# Nanobody design against a citrate lyase acyl carrier protein

Target, the citrate lyase acyl carrier protein from Bacillota: MNRPIKTGSAGTLESNDCLVTIEVNSDDSVIIHLESVVKARFGKQIELTIKETCEQLNLVGAIVSVNDKGALDFTIKARVETAVKRSL

Starting nanobody (both chains numbered sequentially, with no antibody scheme): QVQLQESGGGLVQAGGSLRLSCAASGGTDDIGTMAWFRQAPGKAREFAAGILVIDGSTDYEDSVKGRFTISRDNAKNTMYLQMNSLKPEDTAVYYCAAVSGIIVGKMNRKSHYDYWGKGTQVTVSS

The predicted pose of the binder on its target:
């Protein structure tokens, strides 16, 4: 189980990137929030990528905020992984 | 503001069925998780069932599992609770709840939900 003990972040708000912030949650739940410039068209796909990445990382007790500026799915996955690592 | 309106409550004999509806309006594009909670007289509001908007994943409280089915019509922004094999202990006010985020895992913590309906009464007579 990977439980954040501090805020961690990765990425930028530049074009084709995303900013991921991981905050400590007061319980074991993981709650994901997405903002994206392509949310209307790709939001479901992006949300599923984030959800699956958090599950693969065995993340618990986190608030996951992603602000996407058109990043590729593998970039979103990588930013989530790095932000989680930095939150531990 | 997101507004939630329950309907479909009423009086039913034990063993009967009811279908509850929760219509969501106002700013609904951000709703990621919806749920039904219930509050019996003299008791705390307790989780019954939840559903994710993105993939339809569900979570049920053990006492309703197999008898209740949660579903959602995304085009109508409406969530349903099909309640079968009703028992007197199912008597409660049923509340629709929603939150903008996606809850991964158990959906049963009422503190995670930001939006609440006013509730609809379900009464199951013996």
């Amino acid at each position: 189980m990977n439980r954040p003990i501090k805020t961690g972040s990765a990425g930028t708000l530049e074009s084709n990137d995303c900013l991921v912030t991981i905050e400590v949650n007061s319980d074991d739940s993981v709650i994901i929030h997405l903002e994206s410039v392509v949310k209307a068209r790709f939001g479901k796909q992006i949300e599923l990528t984030i959800k699956e990445t958090c599950e693969q990382l065995n993340l618990v007790g986190a608030i996951v905020s992603v602000n996407d500026k058109g990043a590729l799915d593998f970039t979103i996955k990588a930013r989530v992984e790095t932000a989680v690592k930095r939150s531990l | 503001q997101v507004q939630l309106q329950e309907s479909g409550g009423g009086l039913v004999q034990a063993g009967g069925s009811l279908r509850l509806s929760c219509a969501a309006s106002g700013g609904t594009d951000d709703i990621g998780t919806m749920a039904w909670f219930r509050q019996a007289p003299g008791k705390a509001r307790e989780f019954a069932a939840g559903i994710l908007v993105i993939d339809g994943s569900t979570d049920y409280e053990d006492s309703v599992k197999g008898r209740f089915t949660i579903s959602r019509d995304n085009a109508k922004n409406t969530m349903y609770l099909q309640m079968n094999s009703l028992k007197p202990e199912d008597t409660a006010v049923y509340y629709c709840a929603a939150v903008s985020g996606i809850i991964v895992g158990k959906m049963n913590r009422k503190s995670h939900y930001d939006y609440w309906g006013k509730g609809t009464q379900v009464t199951v007579s013996s």

Every structure and every effect on binding described here was predicted computationally, not measured.

## CDR contacts with the strand and helix

Round 1 tried I54L in CDR2 with I102L + R109P in CDR3, and predicted affinity held steady, so the starting design remained the baseline. L54 kept the packing against target helix residues E47 and L48 and added K44. L102 preserved the backbone hydrogen bond to I32 on the target strand, and P109 still lay against target D27. The isoleucine-to-leucine swaps retained size and hydrophobicity, which may explain the tolerance.

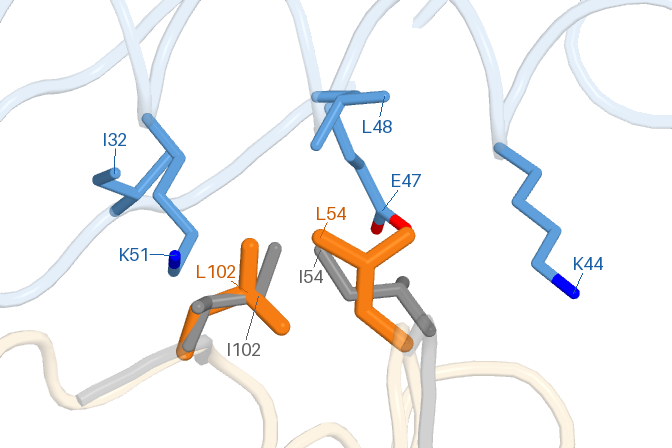
I54L and I102L near target I32, K44, E47, L48 and K51, with old side chains gray, new ones orange and target residues blue. Here and below, any dashes link polar atoms that lie close in one sampled model; the text follows the consensus of the predictions, so the two can differ.

In round 2, S100A in CDR3 ranked higher and became the baseline. Serine had only grazed target H33, whereas alanine hydrogen-bonded to it through the backbone. A methyl group cannot make that bond, so any effect probably came through loop positioning.

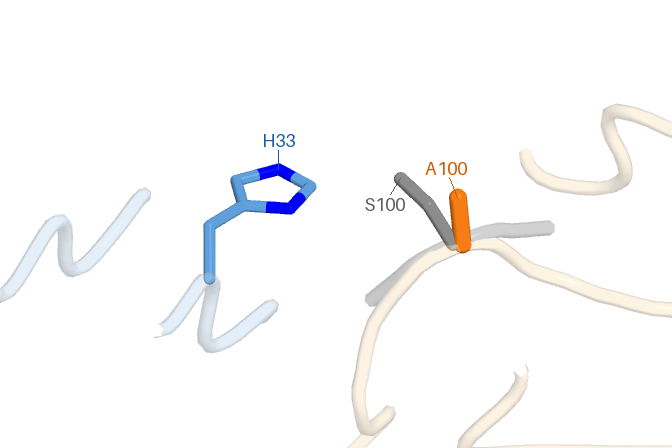
S100A beside target H33.

L52I in CDR2, round 3, made no appreciable predicted difference and was not kept. Leucine had packed against target K51, while isoleucine hardly reached it, suggesting that this contact contributed little.

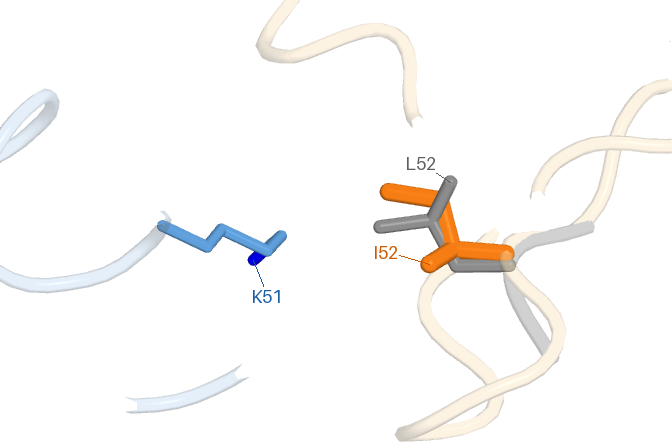
L52I beside target K51.

Round 4 combined G32K + S57T + G101A, one change in each CDR, and the modelled interface improved. Where glycine had made no stable contact, K32 packed against target E47 and formed a salt bridge with its carboxylate. A101 settled against target H33, and T57, like serine, only brushed target K51. Binder I103 gained packing on target I31, although A100 lost its hydrogen bond and V104 some packing. No change could be credited alone, and all three were carried forward.

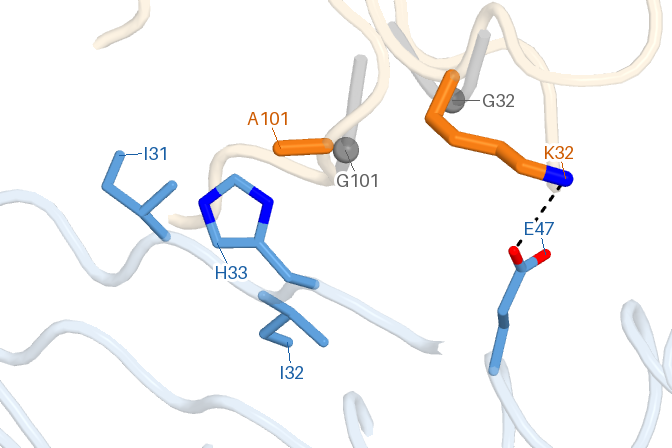
G101A and G32K with target I31, I32, H33 and E47.

## CDR1, CDR2 and the target's lysines

D30I + I54Q + K106Y, again spanning the CDRs, gave a large predicted loss in round 5 and was dropped. I30 gave up the salt bridge to target K39. Q54 retained target K44 but lost E47 and L48, and Y106 traded a backbone hydrogen bond to target S29 for packing on that loop. A polar amide plausibly suited the hydrophobic L48 surface poorly, though the combination obscured the cause.

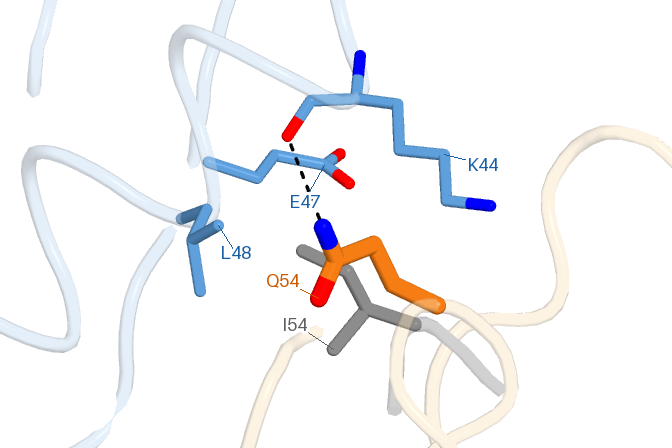
I54Q with target K44, E47 and L48.

With D30L + I54G + I103A in round 6, predicted affinity fell sharply, and the baseline stood. The variant could not be placed reliably on the target. It lacked the charge that had paired with target K39 and most of the hydrophobic bulk that had covered the helix and target I31, so lost packing was a reasonable suspect.

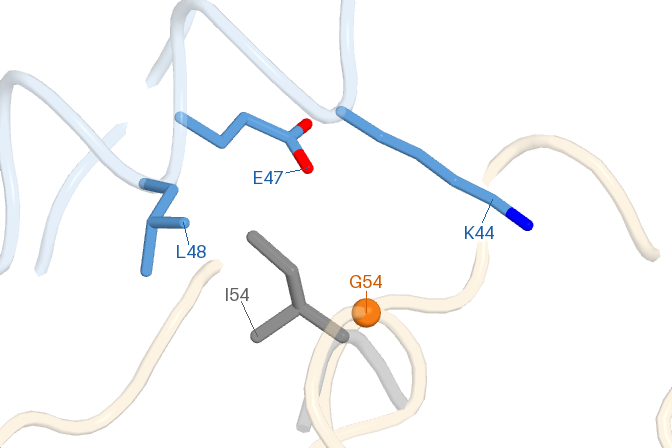
I54G with target K44, E47 and L48.

## The D27 loop and its neighbours

Round 7 introduced K106R + H112Y + Y113W in CDR3, for a predicted gain that made this the baseline. Y112 kept histidine's hydrogen bond to target D27 and its packing on I31, and also packed against D27. Tyrosine's longer ring and hydroxyl seemed suited to this mixed polar and hydrophobic patch, though that change was not isolated. R106 preserved the backbone bond to target S29, and position 113 made no lasting contact before or after.

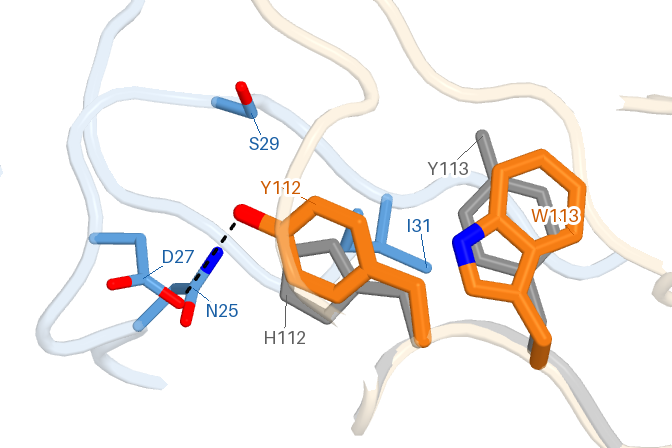
H112Y and Y113W with target N25, D27, S29 and I31.

D30K reversed a CDR1 charge in round 8, with a neutral predicted effect, and was not adopted. The salt bridge to target K39 vanished and nothing replaced it. That bridge was apparently dispensable, which pointed toward the other changes in rounds 5 and 6.

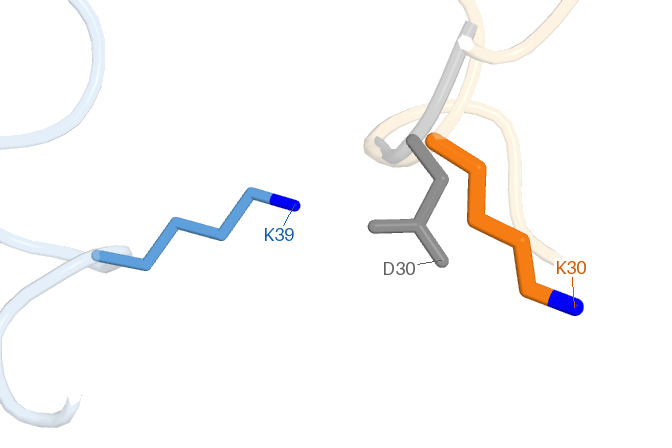
D30K beside target K39.

## The CDR3 strand and the adjoining helix

In round 9, V104I ranked level with the baseline, and valine stayed. Both residues made the backbone hydrogen bond to target V30 and packed on K51. Isoleucine also packed against target V30, I32 and E55, so there was room for another methyl group, but the extra contacts brought no predicted benefit.

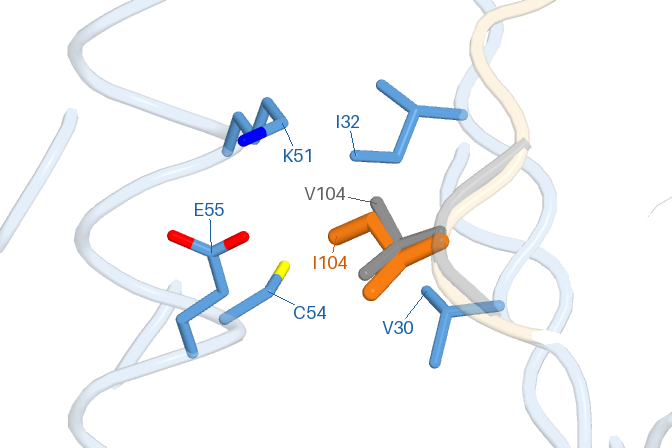
V104I among target V30, I32, K51, C54 and E55.

Round 10 tested D55E + T57I in CDR2 with G105P in CDR3, and the modelled interface deteriorated severely. No dependable binding mode emerged, and the set was discarded. D55 had formed a salt bridge with target K51, while T57 and G105 had only skimmed the target. Proline may have distorted the backbone beside V104, although the longer glutamate or the isoleucine could also have contributed.

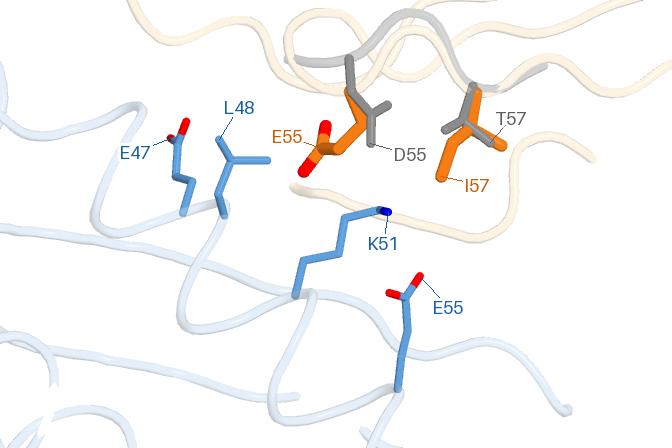
D55E and T57I, overlaid on the baseline pose, with target E47, L48, K51 and E55.

The predicted effect of I102F in round 11 was negative, so isoleucine was retained. Phenylalanine kept the backbone bond to target I32 and the packing on I32 and E47, but binder I54 lost its contact with E47. The ring perhaps crowded a space between strand and helix that had accepted both isoleucine and leucine.

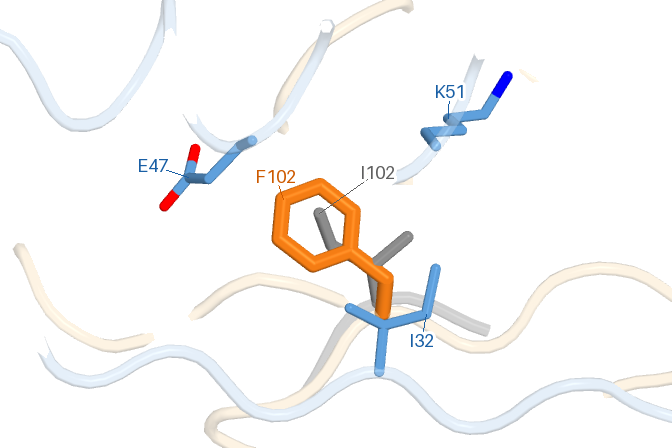
I102F with target I32, E47 and K51.

## Across CDR3, from the strand to the D27 loop

R109Q, in round 12, left predicted affinity essentially unchanged and was not kept. Glutamine still packed against target D27 but could not reproduce the salt bridge arginine had by then acquired. The positive charge appeared optional.

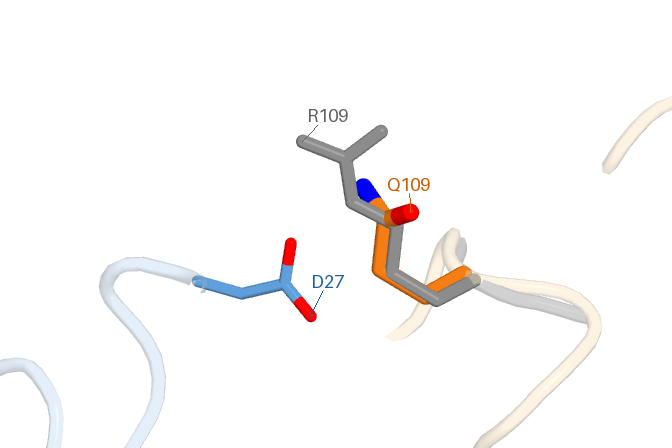
R109Q beside target D27.

Round 13 brought K32S + I102R + V104T, which ranked far lower and was rejected. No convincing complex was predicted. Serine removed the partner of target E47, while arginine and threonine put charge and polarity at the two positions paired with the target strand. Those polar groups were probably costly beside target V30 and I32.

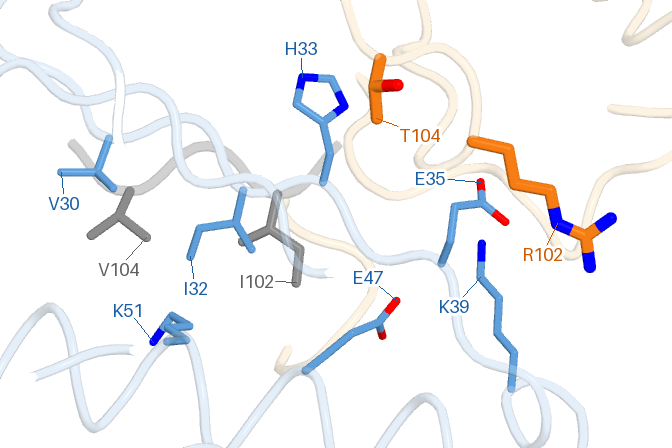
I102R and V104T, overlaid on the baseline pose, with target V30, I32, H33, E35, K39, E47 and K51.

A large predicted loss followed I102T + R106Y + R109P in round 14, leaving the baseline in place. The variant's position on the target was uncertain. P109 had been tolerated in round 1, so suspicion fell on the smaller, polar T102 where isoleucine had covered target I32, and on Y106, which had lacked the bond to target S29 in round 5.

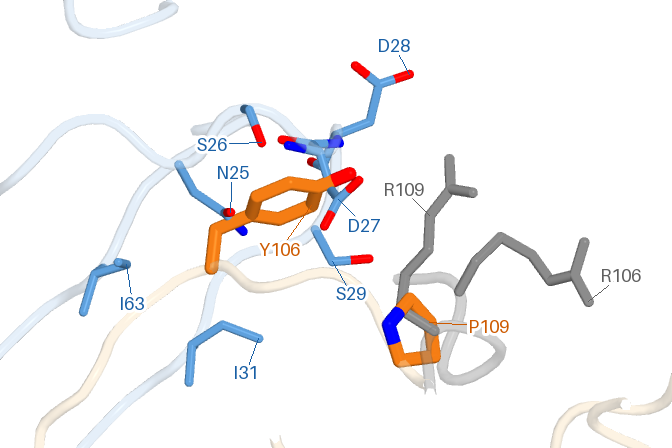
R106Y and R109P, overlaid on the baseline pose, with target D27, D28, S29 and I31.

K32G + V99T + I103V produced neither a predicted gain nor a loss in round 15 and was set aside. V103 still packed on target I31, and position 99 had no stable contact with either residue. Glycine surrendered the salt bridge to target E47, suggesting that K32 was not essential, despite its part in round 4.

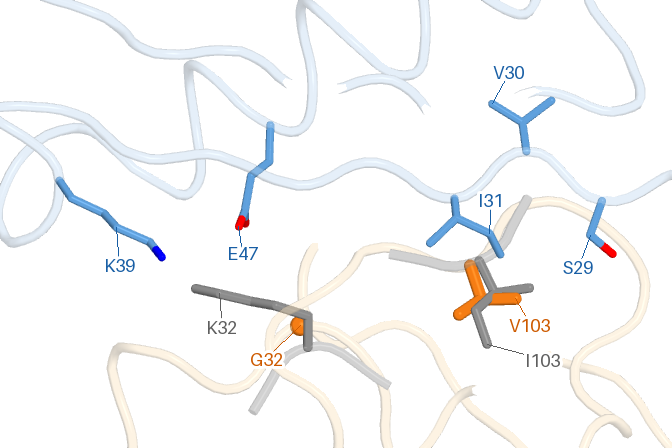
I103V and K32G with target S29, V30, I31, K39 and E47.

In round 16, T57I + R106L + Y112N lowered predicted affinity steeply and was not carried forward. Position 57 remained marginal to target K51, but L106 lost the backbone bond to target S29. N112 barely reached target D27 and I31, where tyrosine had hydrogen-bonded and packed. Asparagine was probably too short, and the two CDR3 changes together seemed to release this end of the interface.

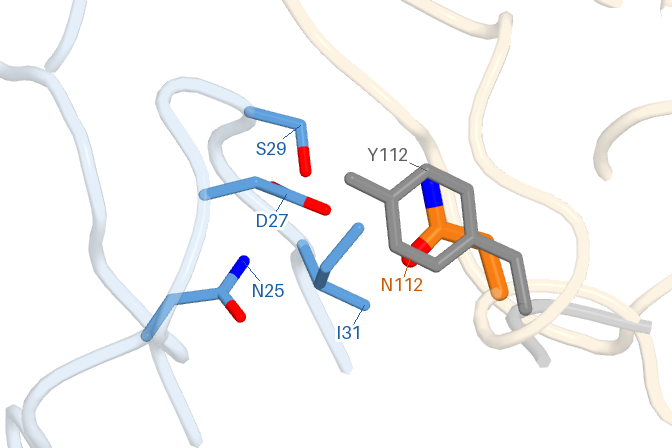
Y112N with target N25, D27, S29 and I31.

Round 17 tried K32H + I103M + G105T, with a strongly negative predicted effect, so the baseline held. No reliable pose was available to explain it. K32 had bridged to target E47 but had seemed expendable. Flexible methionine may have fitted target I31 poorly, or threonine may have resisted a backbone shape that glycine allowed near target S29.

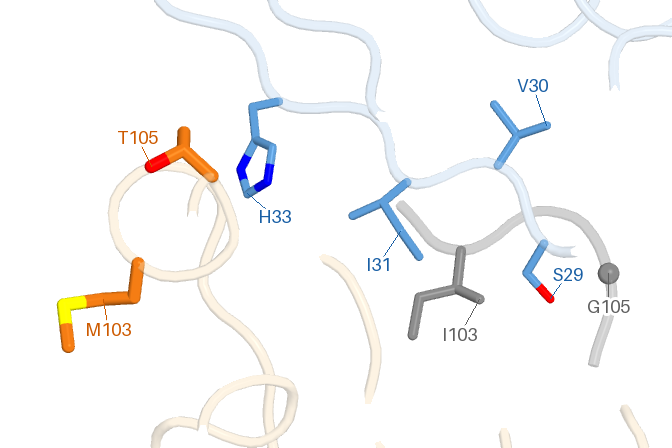
I103M and G105T, overlaid on the baseline pose, with target S29, V30, I31 and H33.

## The rim around H33 and K39

D30S + L52I + A101G ranked about the same in round 18 and was not adopted. The bridge to target K39 disappeared, packing on target K51 and H33 dwindled to glancing contact, and binder D55 picked up target L48. None of the lost contacts looked critical.

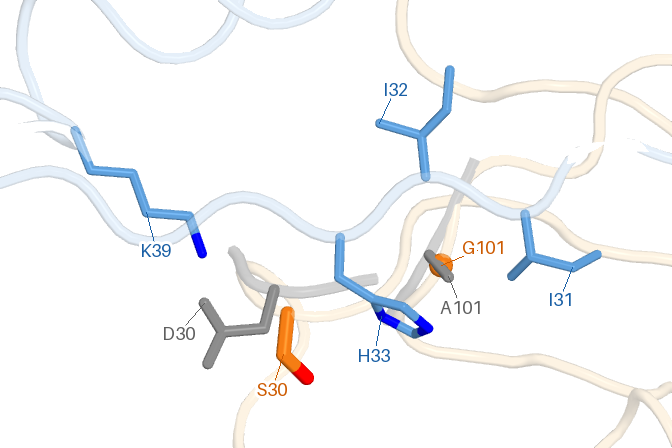
A101G and D30S with target I31, I32, H33 and K39.

For D30S + V99T + A100S in round 19, the predicted effect was negligible, and the baseline stayed. None of the new residues contacted the target consistently, and both the K39 bridge and binder A101's packing on target H33 were lost. The advantage of A100 in round 2 thus seemed to depend on context.

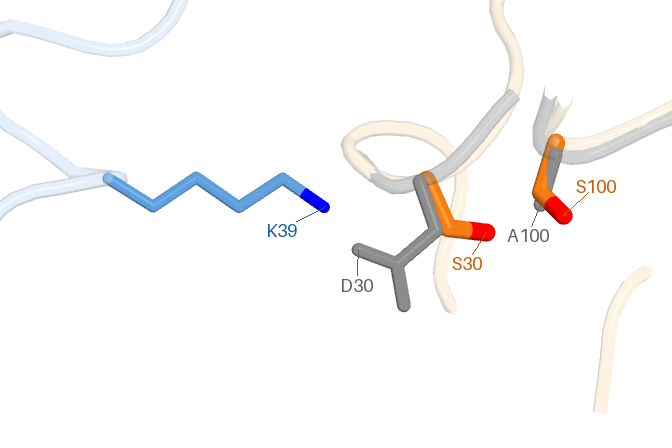
D30S and A100S, with target K39.

## The resulting interface

The best design came from round 7 and carried G32K + S57T + S100A + G101A + K106R + H112Y + Y113W. It ranked far above the start, with a confidently predicted interface.

Its sequence: QVQLQESGGGLVQAGGSLRLSCAASGGTDDIKTMAWFRQAPGKAREFAAGILVIDGTTDYEDSVKGRFTISRDNAKNTMYLQMNSLKPEDTAVYYCAAVAAIIVGRMNRKSYWDYWGKGTQVTVSS

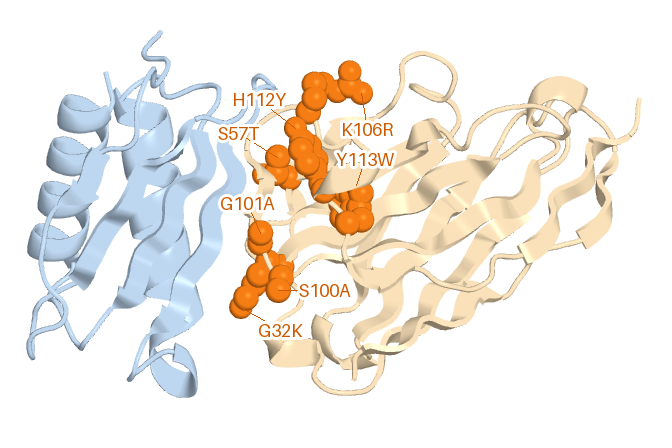
The whole complex, with the target pale blue, the binder pale orange and side chains that differ from the start as orange spheres.

The predictions favored a CDR3 paired with the target strand, through backbone bonds from binder 102 to target I32 and from binder 104 to target V30. Aliphatic side chains suited this stretch: isoleucine or leucine at 102, and valine or isoleucine at 103 and 104. Binder 54 similarly suited isoleucine or leucine against the helix around target L48. At the D27 loop, the favored combination had arginine at binder 106, bonded to target S29, and tyrosine at 112, spanning target D27 and I31.

The salt bridges from binder 30, 32 and 109 looked dispensable, while that from D55 was never tested alone. The clearest thing to avoid was phenylalanine at 102. Evidence from combined changes also argued against polar residues at 102 and 104, glutamine or glycine at 54, replacing G105, tyrosine or leucine at 106, and a short side chain at 112.